# Editing a minibinder against a Chryseolinea CheY-like receiver domain

The target is the CheY chemotaxis protein, or a CheY-like receiver (REC) domain, from Chryseolinea.

Target sequence: MKQLTIMVVDDDPDDIDLFKDALSEVDNSCRLIVANDGRDALQQLRGSSLDPNIIFLDYNMPFMNGVRCLATLKEDPLFKNIPVVMHSTTLPEEDIAFCKGLGAKILVKQVVFASMIRELTKILSEVRSRESVFQPVNIR

Starting binder: QKEFTEEGKRLFRIFLANGNFDEKYFELYAAFFWRLYLEENGVTPEEAPITKEEFKKQLEKLYKELAQ

Structure prediction before any mutation:
């Protein structure tokens, strides 16, 4: 199996630690890249030959919140086809509509560790089976 | 400030160019961008120099200009 590179963007160290633990249970061969906010994530993506297979993006972050980070990723031809999961607490309906309109999936942060493992297993299985890359959508 | 901020316009252009825009959800999109407008200007709806309906009309006009 090909090694997956996962980026997680979250300013909460406890949430990052929980994500690390769950990912280790699901597939301990994955490479995990951690960014503490959207600015850090973009700097890492632009400053090196990182090629994440998927990005988990927290919505509520200081400096550059998740929606601005998501929009910036979708603006960039190099990054717009990377699958993004908005991994956040419950969002207002209009925020959900905006994120889905930019092509992101929504994963509500799981309080139960077993539930997080199940959701990550499903998502990573989909990433491994994926051959297609998202195409830009023309506005007309 | 009676119009979109430059950041709001940037986000809207990105949204239209790269997203799965669905016209039946326009009211939700408008609500999102209205909240962004209020936050960017640091005002409540009562303090804002335009109403939500006036803002929505500006958004519709911009959408039509960009979508042709």
């Amino acid at each position: 199996m090909k090694q997956l590179t996962i980026m997680v963007v979250d300013d909460d160290p406890d949430d990052i630690d929980l994500f690390k633990d769950a990912l280790s249970e699901v597939d301990n061969s994955c490479r995990l890249i951690v960014a503490n906010d959207g600015r850090d994530a973009l700097q890492q993506l632009r400053g090196s030959s990182l090629d994440p297979n998927i990005i988990f993006l927290d919505y509520n972050m200081p400096f550059m919140n998740g929606v601005r980070c998501l929009a910036t990723l979708k603006e960039d031809p190099l990054f717009k086809n990377i699958p993004v999961v908005m991994h956040s607490t419950t969002l207002p309906e209009e925020d959900i509509a905006f994120c889905k309109g930019l092509g992101a999936k929504i994963l509500v942060k799981q309080v139960v560790f077993a539930s997080m493992i199940r959701e990550l297993t499903k998502i990573l299985s989909e990433v491994r089976s994926r051959e297609s890359v998202f195409q830009p959508v023309n506005i007309r | 400030q009676k119009e979109f901020t430059e950041e709001g316009k940037r986000l809207f252009r990105i949204f239209l160019a790269n997203g799965n825009f669905d016209e039946k959800y326009f009211e939700l999109y408008a609500a999102f961008f209205w909240r962004l407008y209020l936050e960017e200007n640091g005002v409540t709806p009562e303090e804002a120099p335009i109403t939500k309906e006036e803002f929505k009309k500006q958004l519709e006009k911009l959408y039509k200009e960009l979508a042709q």

Every structure and binding outcome here is computed, and none is measured.

## Design 1

The R10S/N18K/A31N/F32K variant is predicted to be far less able to bind the target than the starting design. It has no reliable pose, so only the old contacts can be read. Binder Arg10 forms a salt bridge with target Glu75, and binder Phe32 lies against target Val67, Glu94, Asp95 and Phe98. Removing that bridge and replacing the ring with a charge are plausible costs.

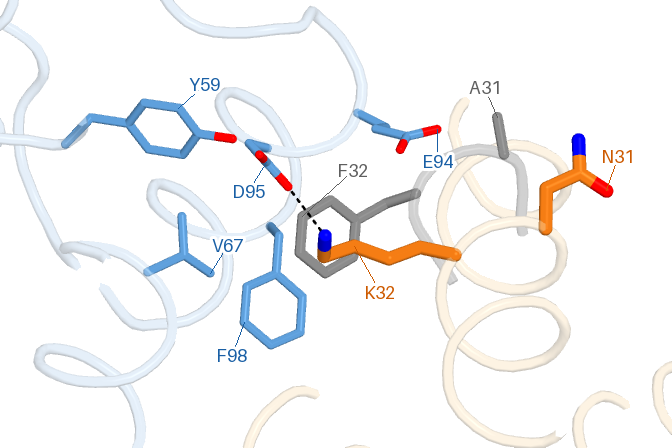
F32K and A31N, with old side chains in gray and new ones in orange, beside target Val67, Glu94, Asp95 and Phe98 in blue. Here and below, any dashes link polar atoms that lie close in one sampled model; the text follows the consensus of the predictions, so the two can differ.

## Design 2

The predicted effect of F15L/F21Y/A67R on binding is positive. Binder Leu15 keeps the phenylalanine's contacts with target Phe98, Gly101 and Leu102. The new Tyr21 grazes target Gly101, and position 67 stays off the interface. Elsewhere, binder Leu11 gains packing with target Phe98, and binder Asn20 with target Gly103. The smaller leucine may let helix 1 settle closer, though no edit is tested alone. All three carry forward in the best design so far.

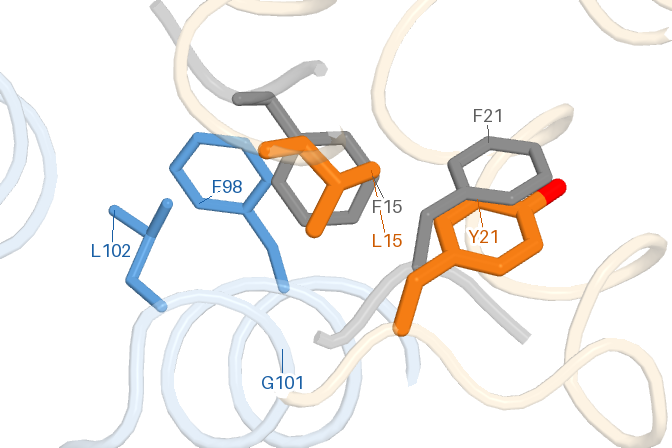
F15L and F21Y beside target Phe98, Gly101 and Leu102.

## Design 3

With E7R/R10M/L36G, the binder is expected to hold the target more loosely than design 2 does. Binder Glu7 pairs with target Arg68, whereas Arg7 puts a like charge beside it. Met10 only brushes target Glu75, giving up a salt bridge, and Gly36 loses a faint contact with target Arg68. Poorer charge matching is the likely cause.

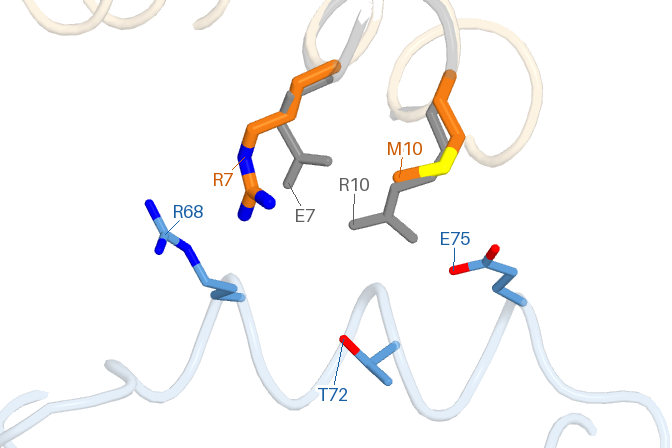
R10M and E7R with target Arg68, Thr72 and Glu75.

## Design 4

L15H/N18R/Y25M/L28F is predicted to leave the binder much less able to bind than design 2. No trustworthy complex emerges. Before the edits, binder Leu15 covers target Phe98, Gly101 and Leu102, a nonpolar patch that may suit histidine poorly. The new Arg18 could also be repelled by target Lys74, which the asparagine lightly touches.

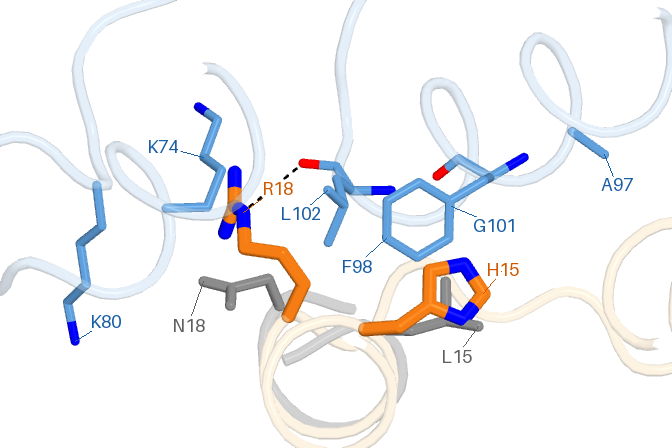
N18R and L15H near target Lys74, Phe98, Gly101 and Leu102.

## Design 5

The computed effect of L11I/I14H/L36Y on binding is negative relative to design 2. Contacts do appear: binder Ile11 reaches target Ala71, His14 hydrogen-bonds to target Glu75, and Tyr36 meets target Phe63, Met64 and Val67. However, binder position 14 loses target Ala71, and Leu15 loses its packing against target Phe98. The added contacts apparently fail to repay this disturbance of the hydrophobic center.

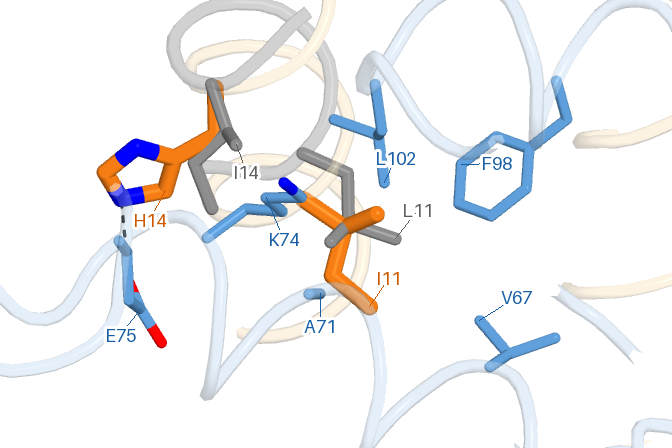
I14H and L11I beside target Ala71, Glu75 and Phe98.

## Design 6

With L15A/Y29F/A31D, modelled binding is far looser than for design 2. Binder Ala15 scarcely reaches target Phe98, Gly101 and Leu102, while Asp31 still meets target Glu94. Binder positions 11 and 29 both lose target Phe98, and Asn20 loses target Gly103. Alanine seems too short to fill the leucine's space, and Asp31 may add repulsion.

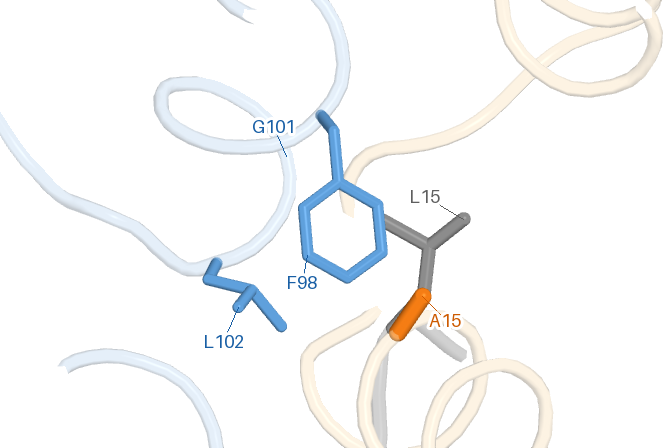
L15A with target Phe98, Gly101 and Leu102.

## Design 7

The Y25D/Y29F/R35G variant is predicted to be less able to bind than design 2. Binder position 25 has no lasting contact before or after, and Phe29 keeps the tyrosine's packing against target Ala97 and Phe98. The visible loss is binder Arg35's salt bridges to target Glu94 and Asp95. That probably matters most, and glycine may also destabilize helix 2.

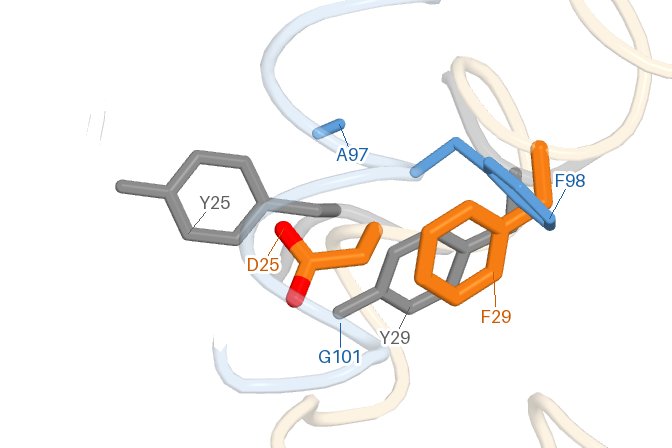
Y29F and Y25D with target Ala97, Phe98 and Gly101.

## Design 8

The expected effect of E7R/L15N/E40V on binding is strongly negative against design 2. The binder cannot be placed with confidence. Its Glu7 and Glu40 both pair with target Arg68, and the edits remove both acids while adding a positive charge. Asn15 also replaces a hydrophobic contact with a polar amide, so several causes are plausible.

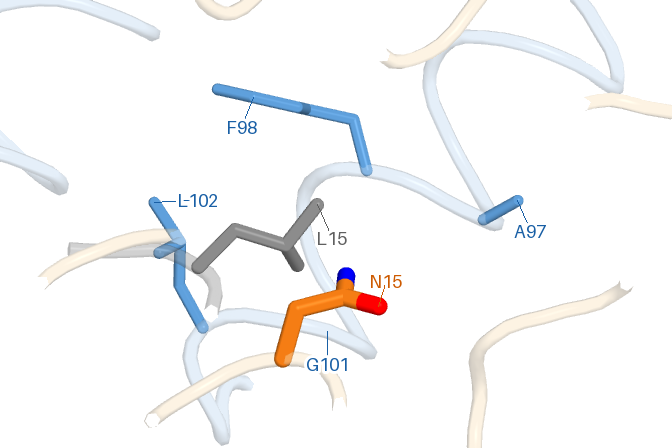
L15N near target Ala97, Phe98, Gly101 and Leu102.

## Design 9

With L15F/L28S/F33I, the binder is predicted to bind far more loosely than design 2. Its pose is uncertain. Phe15 is compatible with the starting interface, so its return seems unlikely to explain everything. The other edits shorten binder Leu28, which rests on target Glu93, Glu94 and Ala97, and remove binder Phe33's ring from target Phe98. That aromatic contact may be important.

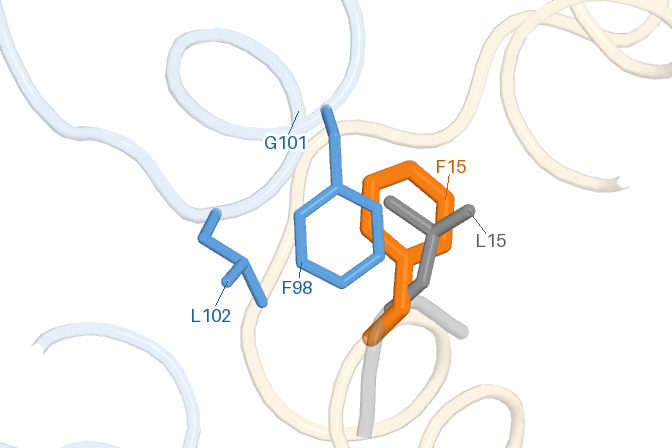
L15F beside target Phe98, Gly101 and Leu102.

## Design 10

The modelled effect of E7Q/F32Y/R35Q on binding is negative compared with design 2. Binder Tyr32 retains the phenylalanine's contacts with target Val67, Glu94, Asp95 and Phe98. The two glutamines merely skim target Arg68 and Glu94, where the charged residues form salt bridges. Polarity without charge appears insufficient, although a cost from the tyrosine hydroxyl cannot be excluded.

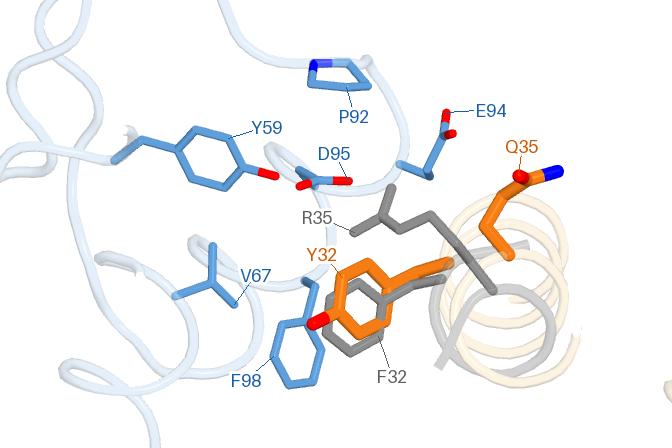
F32Y and R35Q with target Val67, Glu94, Asp95 and Phe98.

## Design 11

L11E/A31L/F33L is expected to leave the binder far less able to bind than design 2. There is no dependable pose to inspect. In design 2, binder Leu11 and Phe33 both press against target Phe98, and Ala31 touches target Glu94. An acid at position 11 and a lost ring at 33 could each undermine the packing around the target's phenylalanine.

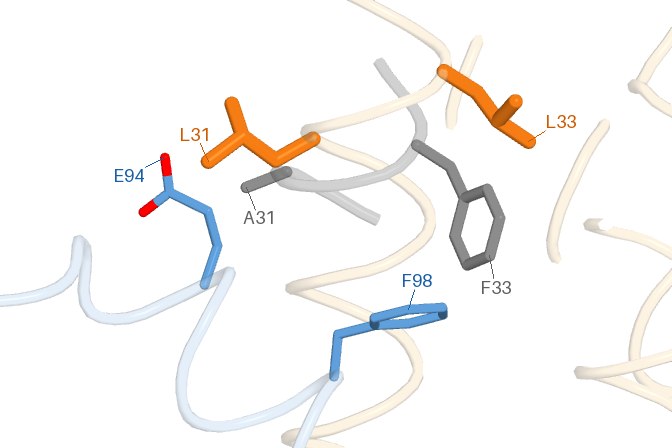
A31L and F33L, laid onto the earlier design's pose, with target Glu94 and Phe98.

## Design 12

With L11F/Y29F/F32N/F33L, predicted binding is much looser than for design 2. The new contacts are unresolved, but all four original binder residues touch target Phe98. Y29F preserves its contacts in design 7, so suspicion falls more on the bulkier residue at 11 and the rings removed from 32 and 33.

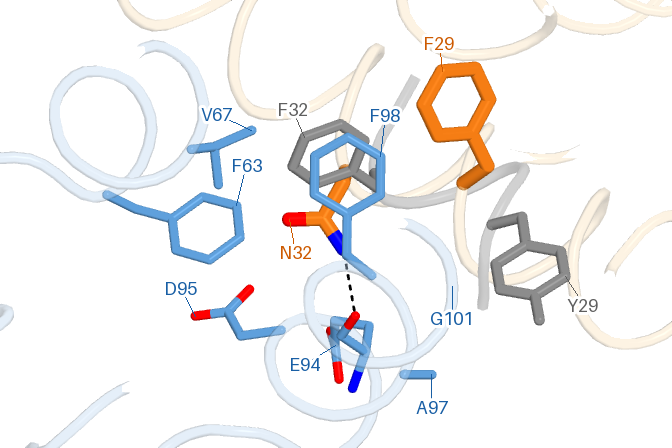
F32N and Y29F near target Val67, Glu94, Asp95, Ala97 and Phe98.

## Design 13

The E7V/L11Y/L28K/L36G variant is computed to be much less able to bind than design 2. No convincing pose is found. Binder Val7 cannot keep the salt bridge to target Arg68, Tyr11 may crowd target Phe98, and Gly36 may loosen helix 2. The part played by Lys28, replacing a leucine beside target Glu93 and Glu94, is unclear.

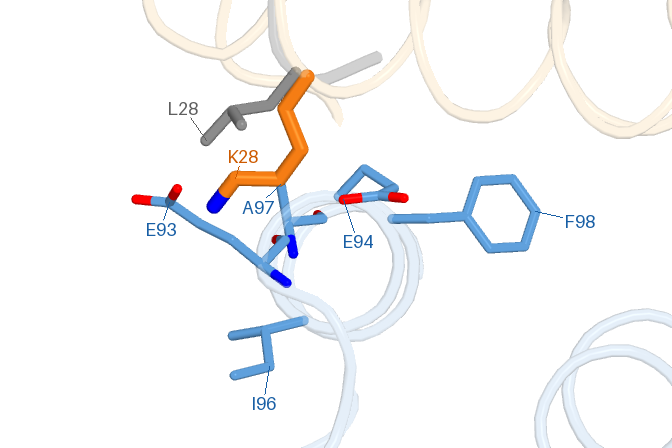
L28K, laid onto the earlier design's pose, with target Glu93, Glu94 and Ala97.

## Design 14

The predicted effect of E7F/L11K/I14E on binding is strongly negative, and design 2 remains the best design so far. With no reliable placement, the explanation rests on the old contacts. Binder Phe7 gives up the charge that pairs with target Arg68, Lys11 would bring a charge against target Phe98, and Glu14 would face the like charge of target Glu75.

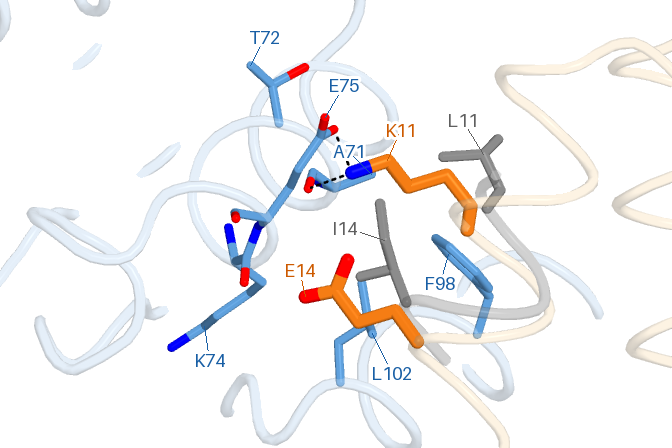
I14E and L11K beside target Ala71, Glu75, Phe98 and Leu102.

## Design 15

With N18S/N20Y/L28D/A31N, the binder is predicted to bind more tightly than design 2. Where binder Asn18 makes only glancing contacts, Ser18 hydrogen-bonds to the backbone of target Gly101 and rests against target Leu102. In the binder's loop, Tyr20 adds target Leu102 to that position's contacts with Gly101 and Gly103. Binder Arg10 also gains a hydrogen bond to target Thr72.

On helix 2, Asp28 keeps target Ala97 but loses target Glu93 and Glu94, while Asn31 still meets Glu94. A closer fit around the end of the target's helix may explain the gain, but the edits are not separated. All four carry forward in the best design so far.

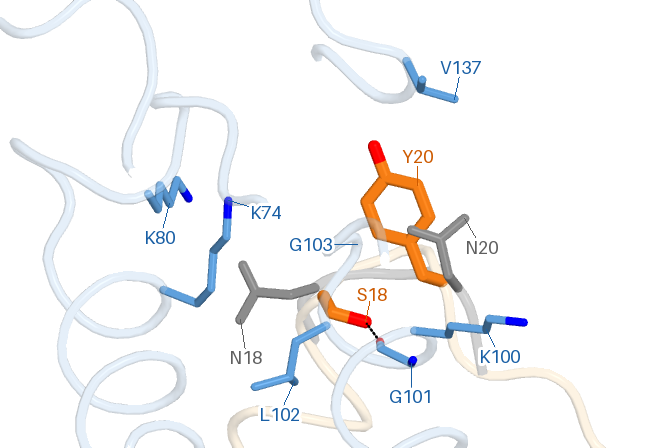
N20Y and N18S with target Lys74, Gly101, Leu102 and Gly103.

## Design 16

L11H/L15F/S18H/F33M is predicted to leave the binder far less able to bind than design 15. The complex is too uncertain to interpret. Binder Leu11, Leu15 and Phe33 all adjoin target Phe98, so much of that cluster changes at once. His18 also removes the small hydroxyl side chain that bonds to target Gly101, which may compound the damage.

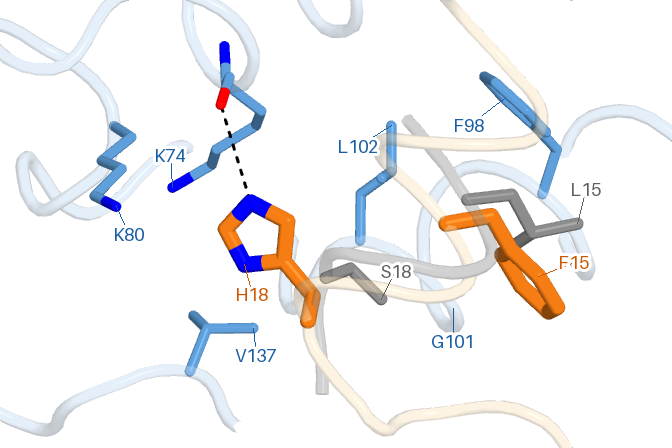
S18H and L15F near target Lys74, Phe98, Gly101 and Leu102.

## Design 17

The computed effect of L15T/G19S/Y21H/F33Y on binding is sharply negative relative to design 15. No clear pose results. Binder Gly19 and Tyr21 only graze target Asn138 and Gly101, respectively, though replacing them could reshape the loop. Thr15 and Tyr33 would each bring a hydroxyl near target Phe98, a plausible penalty in nonpolar surroundings.

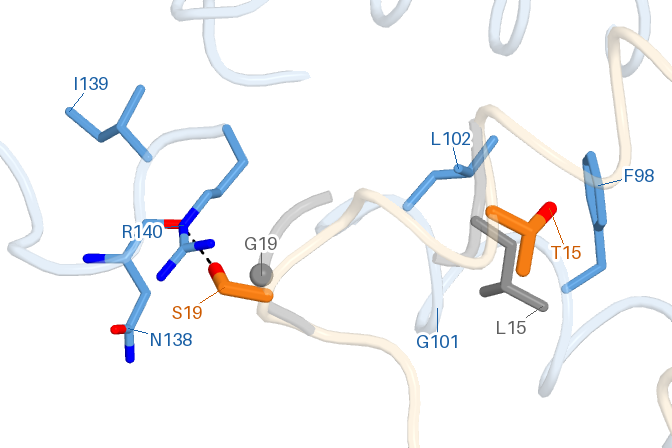
L15T and G19S with target Phe98, Gly101, Leu102 and Asn138.

## Design 18

With I14V/F32N/L36P, expected binding is far looser than for design 15. The binder adopts a different pose. Its position 14 moves from target Ala71, Glu75 and Leu102 to Glu93, Glu94 and Ala97. Asn32 leaves the phenylalanine's site and hydrogen-bonds to the backbone of target Gly101, while Pro36 makes no lasting contact. Losing the ring and putting proline in helix 2 probably undermine the original arrangement.

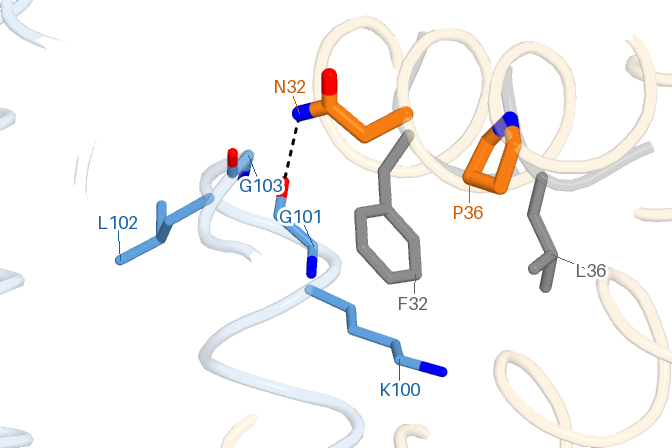
F32N and L36P, with the old binder laid onto the new pose, beside target Lys100, Gly101, Leu102 and Gly103.

## What the predictions favor

Design 15 is the best overall, carrying F15L/N18S/N20Y/F21Y/L28D/A31N/A67R. It is predicted to bind far better than the starting design, and its interface is modelled with confidence.

Final binder: QKEFTEEGKRLFRILLASGYYDEKYFEDYANFFWRLYLEENGVTPEEAPITKEEFKKQLEKLYKELRQ

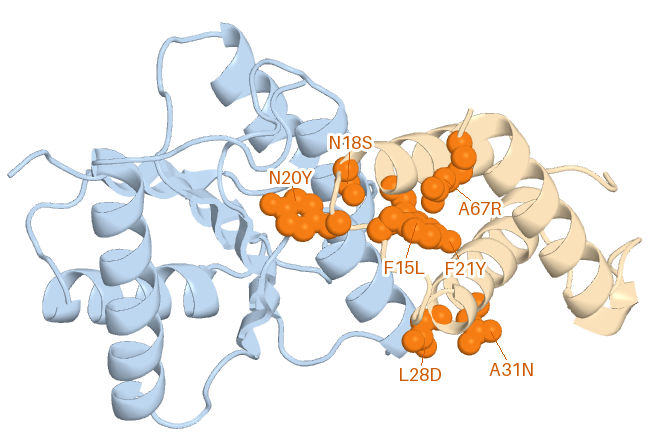
The final complex, with the target in pale blue, the binder in pale orange and side chains that differ from the start as orange spheres.

Because edits always come in groups, preferences at single positions are inferences. The predictions favor a hydrophobic cluster around target Phe98: leucines at binder positions 11 and 15, and aromatic rings at 29, 32 and 33. Binder Ile14 extends this surface to target Ala71 and Leu102.

Around the cluster, they favor complementary charges: binder Glu7 and Glu40 for target Arg68, binder Arg10 for target Glu75, and binder Arg35 for target Glu94 and Asp95. Near target Gly101 to Gly103, the preferred combination is a small hydrogen-bonding side chain at binder position 18 and a ring at 20. Positions 28 and 31 can accept polar residues.

They disfavor neutralizing or reversing the paired charges, placing glycine or proline in helix 2, and making the cluster's side chains polar, much smaller or bulkier. New contacts at the edge seem not to compensate for lost packing on target Phe98.